Shaping a nanobody against AhpD

Our target was the alkyl hydroperoxide reductase AhpD from Paenibacillus: MKLRLNYRTASLQVFQAMTNLQKASSDSSLDIVLQELIKIRVSQINGCAFCLDMHAKDLMKHGDYGNHIVLLNAWREAPIYTEEQRAALALAEAVTLISEQGVPEDVYAEARKHFDEKEFMELILAINTINSWNRIAISTGMFPGCFS

We began with this nanobody, numbered sequentially along its chain: QVQLQESGGGLVQPGGSLRLSCAASGFPVLLYIMGWFRQAPGKEREFVAASMALIGSTNYADSVKGRFTISTDNAKNTVYLQMNSLNSGDTAVYYCAAEDPARRVPTDPAFYDYWGQGTQVTVSS

Backbone model:
């Protein structure tokens, strides 16, 4: 496979902006396992292999999460996820596919049972940030190992 | 070939100073989070300092704040750790490491992709 465009060197301004966005997202109070689950699920929806490879490996560094990863695309049918995780995953899907139905009230309400106003905005930022990375990765032809 | 090579370690008296260098090849340090970690005998590897030069971001462990300074020279593709006011608790092997900024977990060694071989710092009276 061949990289279409190296975004890191094509525009340092774009790379700097994305790095600052990631810093803001990473300065979150949200649980790190929850953040990786969101990143993986959003990357599954968008079809970003580079991001899937990175974040699946990162989640595995936090413990034996192989089943969480395998079942994630069917999370509604899998009891392994906590209610907090399920609420965040529903929100992540709605925000990623926002042009389809926005964020339905039941999805918002369920998220607000587990996340206060500040944490909810941290979730939105996390979801936006991984979507932004997915868009860059897919648009520029990134694949696992393309920078190695 | 990605390589990180630390240098500048050695023996120093309490209260003294030492400057560690980490020369990188195979990738530009400007585009990565560069970190310093240390490991004393019988202890786990612990975070010391990290920087992302492109955005001017730095992080320091509480135990070294005000005494240690991380910096980069992008033209030489090198990262430095200036260590001042050294004490016996700073004795350790110091490791240079690099992390993809898309992760941005600068304090957790598990998320660093590349590691140097380490350089010994010994603080003794």

None of these binders was made or tested, so every structure and binding effect is a prediction.

Let's begin with R103F, in CDR3. Its predicted effect was about neutral. Arginine had formed a salt bridge with the target's D58, whereas phenylalanine settled against target residues F50, M54, H55 and W133. The binder's R104 took over the salt bridge, which may have helped even out the trade. The starting design remained the baseline, our running best.

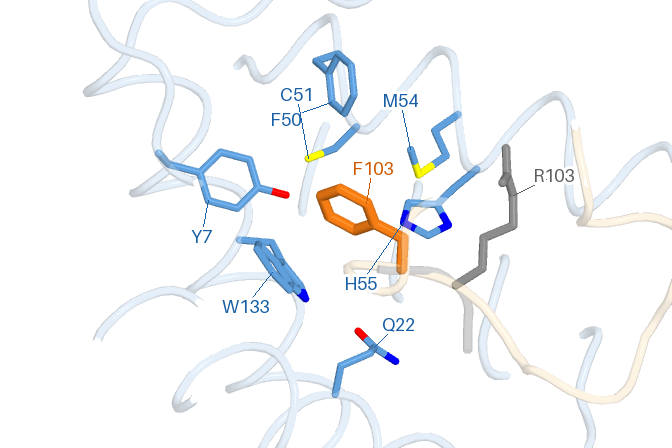
R103F near the target's F50, M54, H55 and W133, with the old side chain gray, the new one orange and target residues blue. These views use one predicted model apiece and draw its polar contacts as dashes; a bond that most other predictions lack is treated as absent in the text.

The mutant L31F/D100E/R104K was expected to be a weaker binder. Originally, L31 touched the target's F15, D100 paired with its R8, and R104 lay along its Q22, K23 and S26. The mutant could not be placed reliably on the target, so we had no new contacts to interpret, and we set it aside.

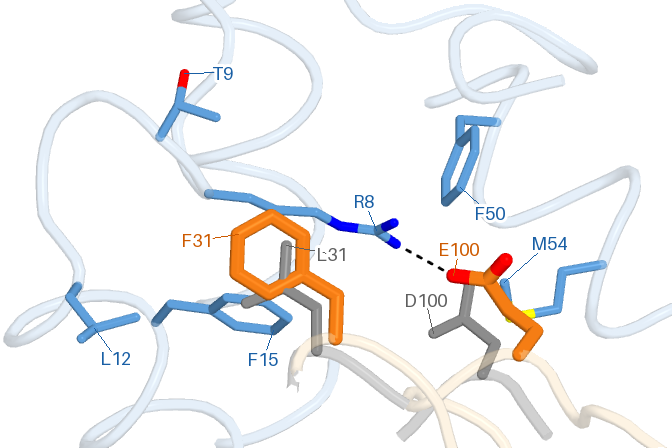
L31F and D100E with the target's R8, F15 and M54.

For L54W/S57M/R103I, the predicted effect was strongly negative. It replaced residues that had met the target's F15 and Q16, its K23, and its M54 and D58, respectively. Again no dependable complex emerged, leaving the cause open.

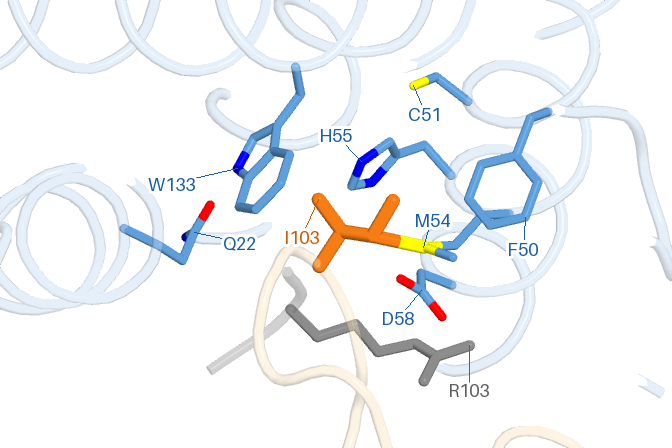
R103I with the target's M54, D58 and W133.

S57H alone, in CDR2, also had a negative predicted effect. Serine had rested against the target's K23. A ring may be awkward there, but the mutant's position was too uncertain to tell.

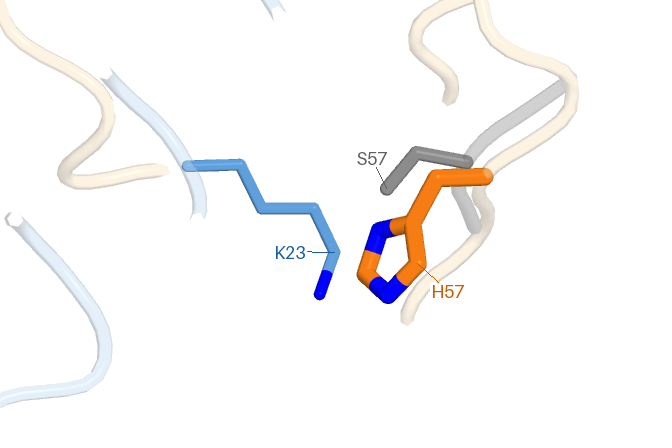
S57H beside the target's K23.

Next came L31F by itself, in CDR1, and it was expected to be a stronger binder. Leucine had reached only the target's F15, while phenylalanine also covered R8, T9 and L12. The broad ring probably filled this largely nonpolar patch better. This mutant became the baseline, and it suggested that the earlier trouble with L31F/D100E/R104K involved one or both of the other mutations.

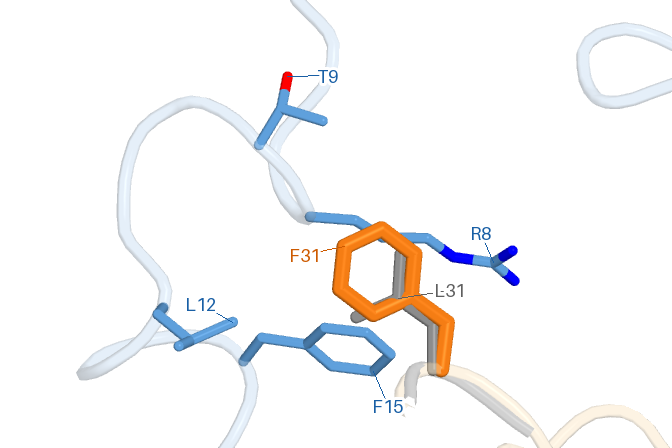
L31F with the target's R8, T9, L12 and F15.

With P101L, in CDR3, the predicted effect was negative. Leucine kept proline's contact with the target's F15 and added T19, but the binder's M52 lost its hold on T19. Proline also restricts the backbone, so the loop may have lost useful rigidity. We kept proline.

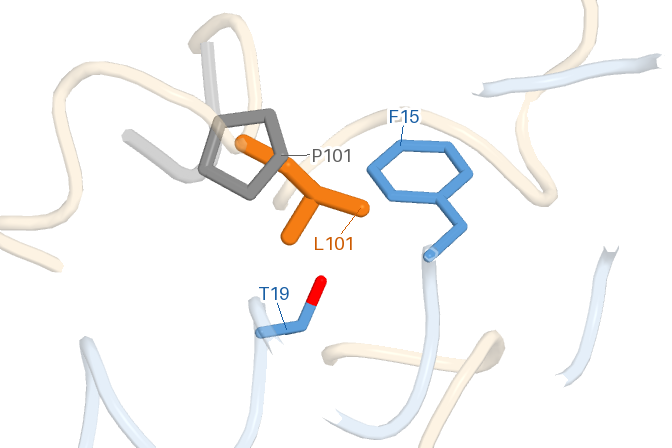
P101L with the target's F15 and T19.

A102Q/V105R/A110R, all in CDR3, gave a positive predicted effect. Glutamine touched the target's M54 and W133, as alanine had. Valine had made no lasting contact, whereas R105 hydrogen-bonded to the target's Q35, despite sitting near its positive K39. R110 stayed against the target's K61 and added a hydrogen bond to its backbone. Longer polar side chains plausibly helped, though we could not credit any one. All three entered the baseline.

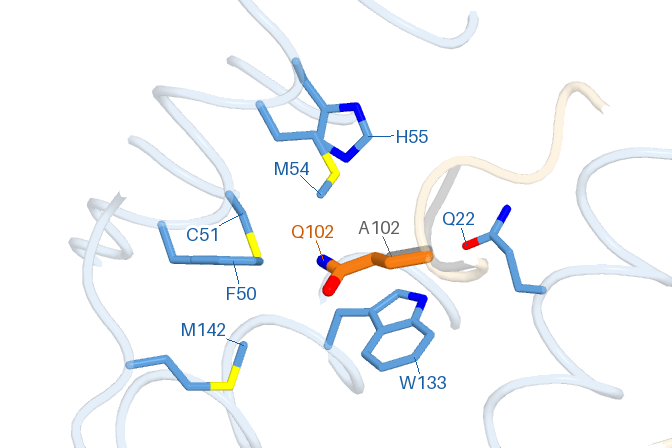
A102Q with the target's F50, M54 and W133.

Y32S/I55L/R103H was expected to be a much weaker binder. Serine lost tyrosine's faint contacts with the target's R8 and F147, and leucine no longer reached its K23. Histidine made a hydrogen bond to the target's D58 in place of arginine's salt bridge. Losing that charge pair may have mattered, but the mutations were not separated, and none was kept.

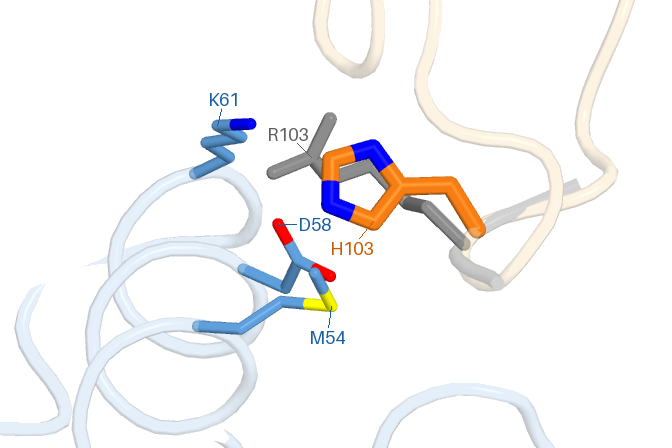
R103H with the target's M54, D58 and K61.

Y32Q, in CDR1, left predicted binding essentially unchanged. Glutamine still brushed the target's R8 but no longer F147. The ring seemed to contribute little in this setting, and the baseline stood.

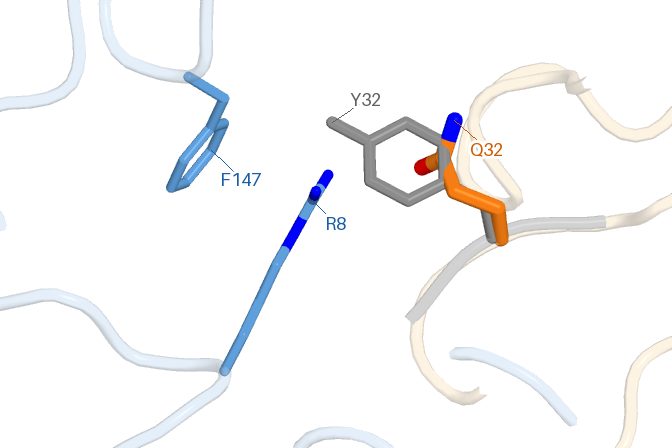
Y32Q near the target's R8 and F147.

The predicted effect of L54I/P101L/F111L was strongly negative. I54 and L101 kept the old contacts, and both gained the target's T19, while L111 lost phenylalanine's contact with its H62. Those changes hardly explained so large a drop, although P101L had already been unfavorable alone. We kept none of them.

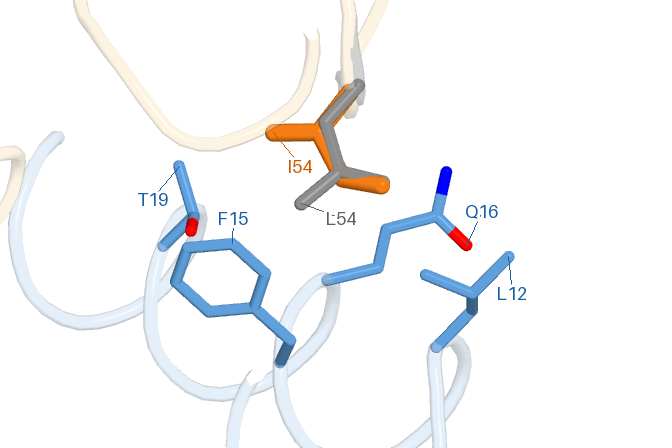
L54I with the target's L12, F15, Q16 and T19.

R104F, in CDR3, was expected to be a much stronger binder. Arginine had held its positive charge close to the target's K23. Phenylalanine lay across the target's T19, Q22 and K23 and kept the backbone hydrogen bond to S26. It probably both relieved repulsion and covered the nonpolar parts of those side chains. The binder's R103 also regained a backbone bond to S26, and its F111 reached the target's I32. This became the baseline.

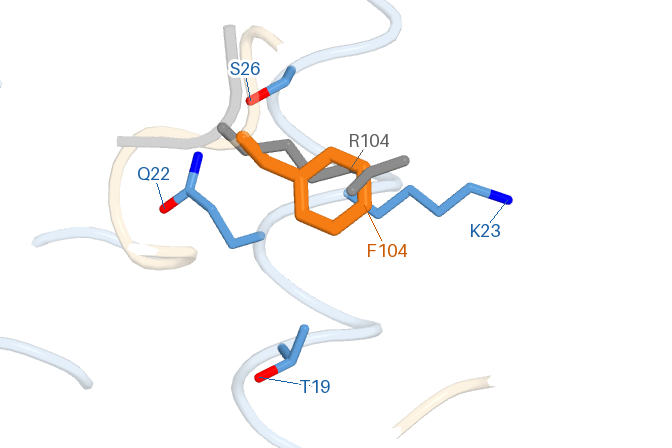
R104F with the target's T19, Q22, K23 and S26.

G26S/L54Y/F104D had a negative predicted effect and was dropped. Serine lost glycine's glancing contact with the target's F147, and tyrosine traded packing on its Q16 for T19. Aspartate hydrogen-bonded to the target's S26 but gave up the ring's contacts and formed no salt bridge with K23. The binder's F31 also slipped off the target's L12. Lost nonpolar packing was a plausible cause.

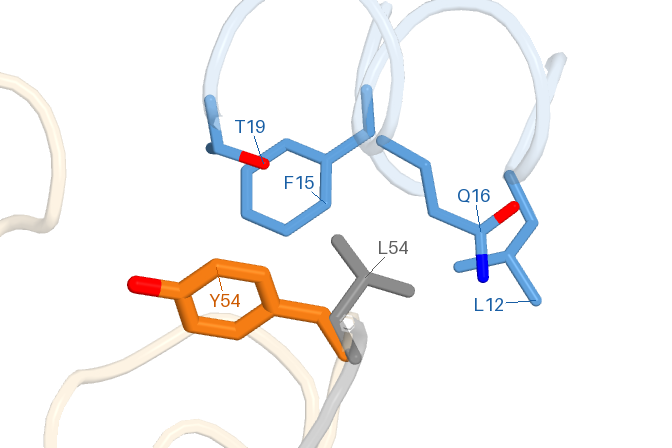
L54Y with the target's L12, F15, Q16 and T19.

For P28I/S57D/Q102M, the predicted effect was roughly neutral. Position 28 stayed clear of the target. Aspartate turned serine's marginal contact with the target's K23 into a salt bridge, and methionine added the target's F50 to glutamine's M54 and W133. The extra contacts brought no net benefit, so the baseline held.

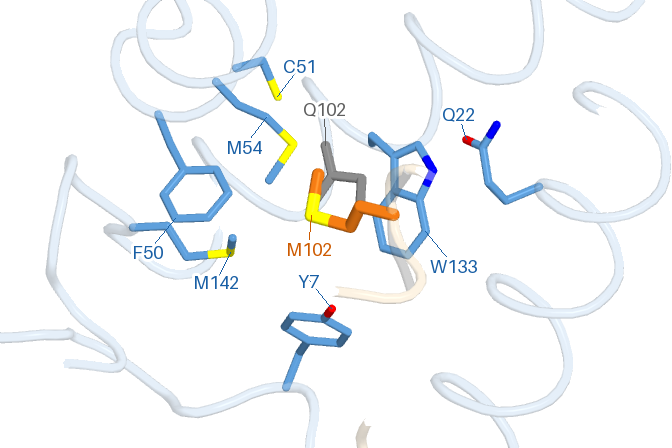
Q102M with the target's F50, M54 and W133.

S57D on its own was likewise expected to bind about as well as the baseline, and was not adopted. The salt bridge with the target's K23 appeared again. Charged groups must shed water to pair up, and that cost may have canceled the gain.

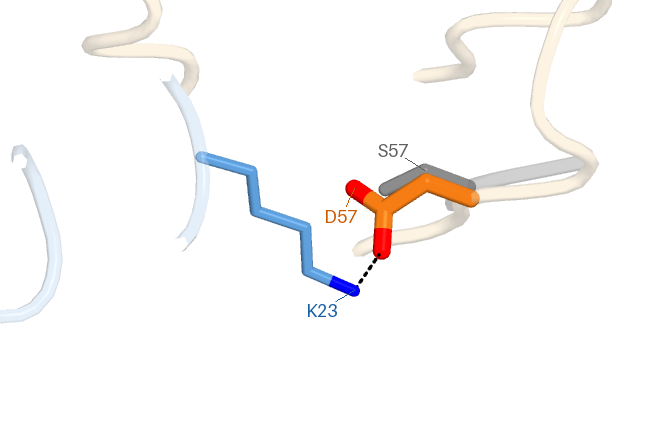
S57D beside the target's K23.

F104M/R105G/Y114L was expected to be a weaker binder. Methionine lost phenylalanine's contact with the target's T19 and the backbone bond to its S26. Glycine gave up arginine's contacts with the target's I32 and Q35, and leucine lost tyrosine's hydrogen bond to its S148. Any of these losses could have contributed, and we stayed with the baseline.

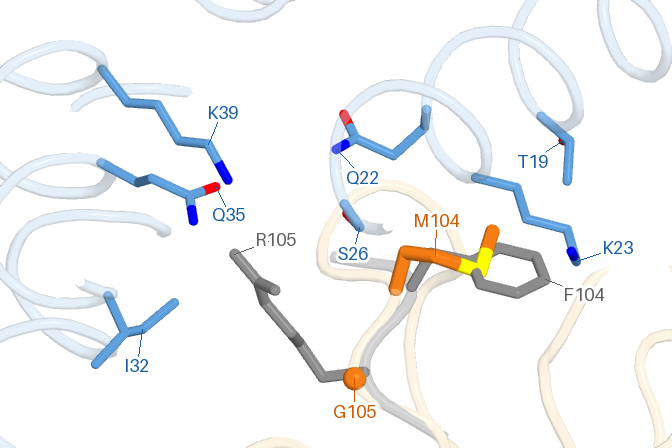
F104M and R105G with the target's T19, K23, S26, I32 and Q35.

G26I/F111K/Y114N made little predicted difference. Positions 26 and 114 lost their contacts with the target's F147 and S148, suggesting these were dispensable. Lysine gave up phenylalanine's packing on the target's I32 and D58, but hydrogen-bonded to H62 and formed a salt bridge with E36, which may have compensated. The baseline was unchanged.

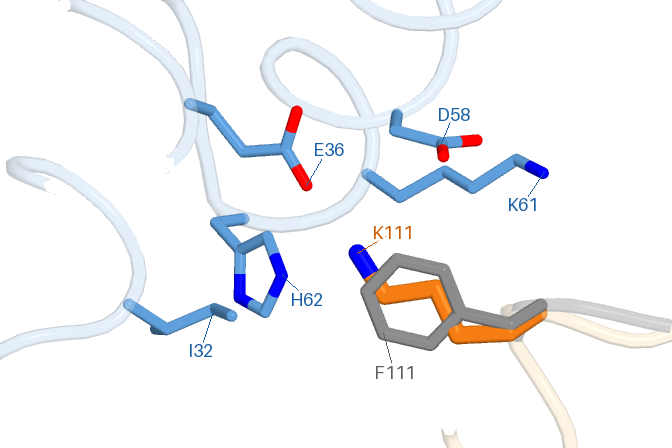
F111K with the target's I32, E36, D58 and H62.

With F31E/I55Y/F111T, the predicted effect was strongly negative. Glutamate lost the ring's contacts with the target's T9 and L12, and threonine no longer engaged the target. Tyrosine added hydrogen bonds to the target's T19 and Q16 backbone but lost isoleucine's contact with N20. Removing two aromatic anchors probably outweighed those bonds, though no single mutation could be blamed.

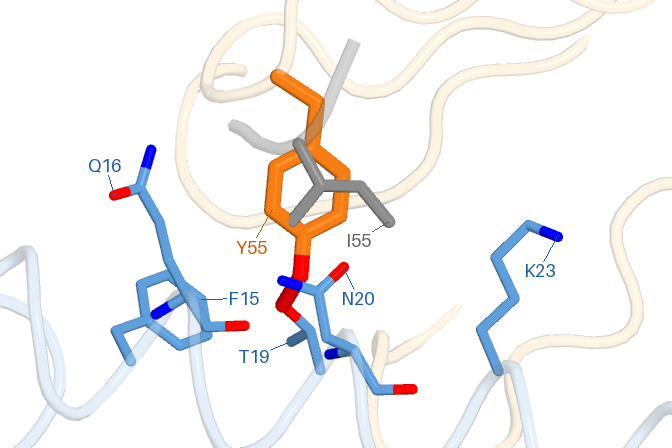
I55Y with the target's Q16, T19 and N20.

The best design overall was therefore L31F/A102Q/R104F/V105R/A110R, expected to be a much stronger binder than the start, with a confidently modelled interface.

Here is its sequence: QVQLQESGGGLVQPGGSLRLSCAASGFPVLFYIMGWFRQAPGKEREFVAASMALIGSTNYADSVKGRFTISTDNAKNTVYLQMNSLNSGDTAVYYCAAEDPQRFRPTDPRFYDYWGQGTQVTVSS

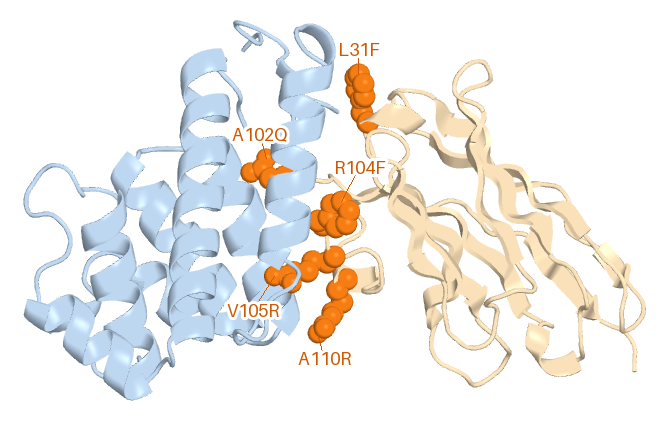
The final complex, with the target pale blue, the binder pale orange and the mutated side chains as orange spheres.

So what does this target want? The predictions favored, above all, two aromatic rings on its helical surface: the binder's F31 over the target's R8, T9, L12 and F15, and its F104 over the target's T19, Q22 and K23. Each helped as a single mutation. Around them, the best design kept aliphatic L54 and I55 along the target's F15 to N20, proline at 101, and salt bridges from D100 to the target's R8 and from R103 to its D58. Long polar side chains at 102, 105 and 110 were favored as a group.

There was some latitude. Phenylalanine was tolerated at 103 while R104 could take over the salt bridge, and 111 accepted lysine alongside other mutations. The predictions argued against arginine at 104 beside the target's K23, leucine at 101 and histidine at 57, and, less directly, against acidic residues in place of either ring or smaller side chains at 111. An added salt bridge or contact did not by itself mean stronger predicted binding.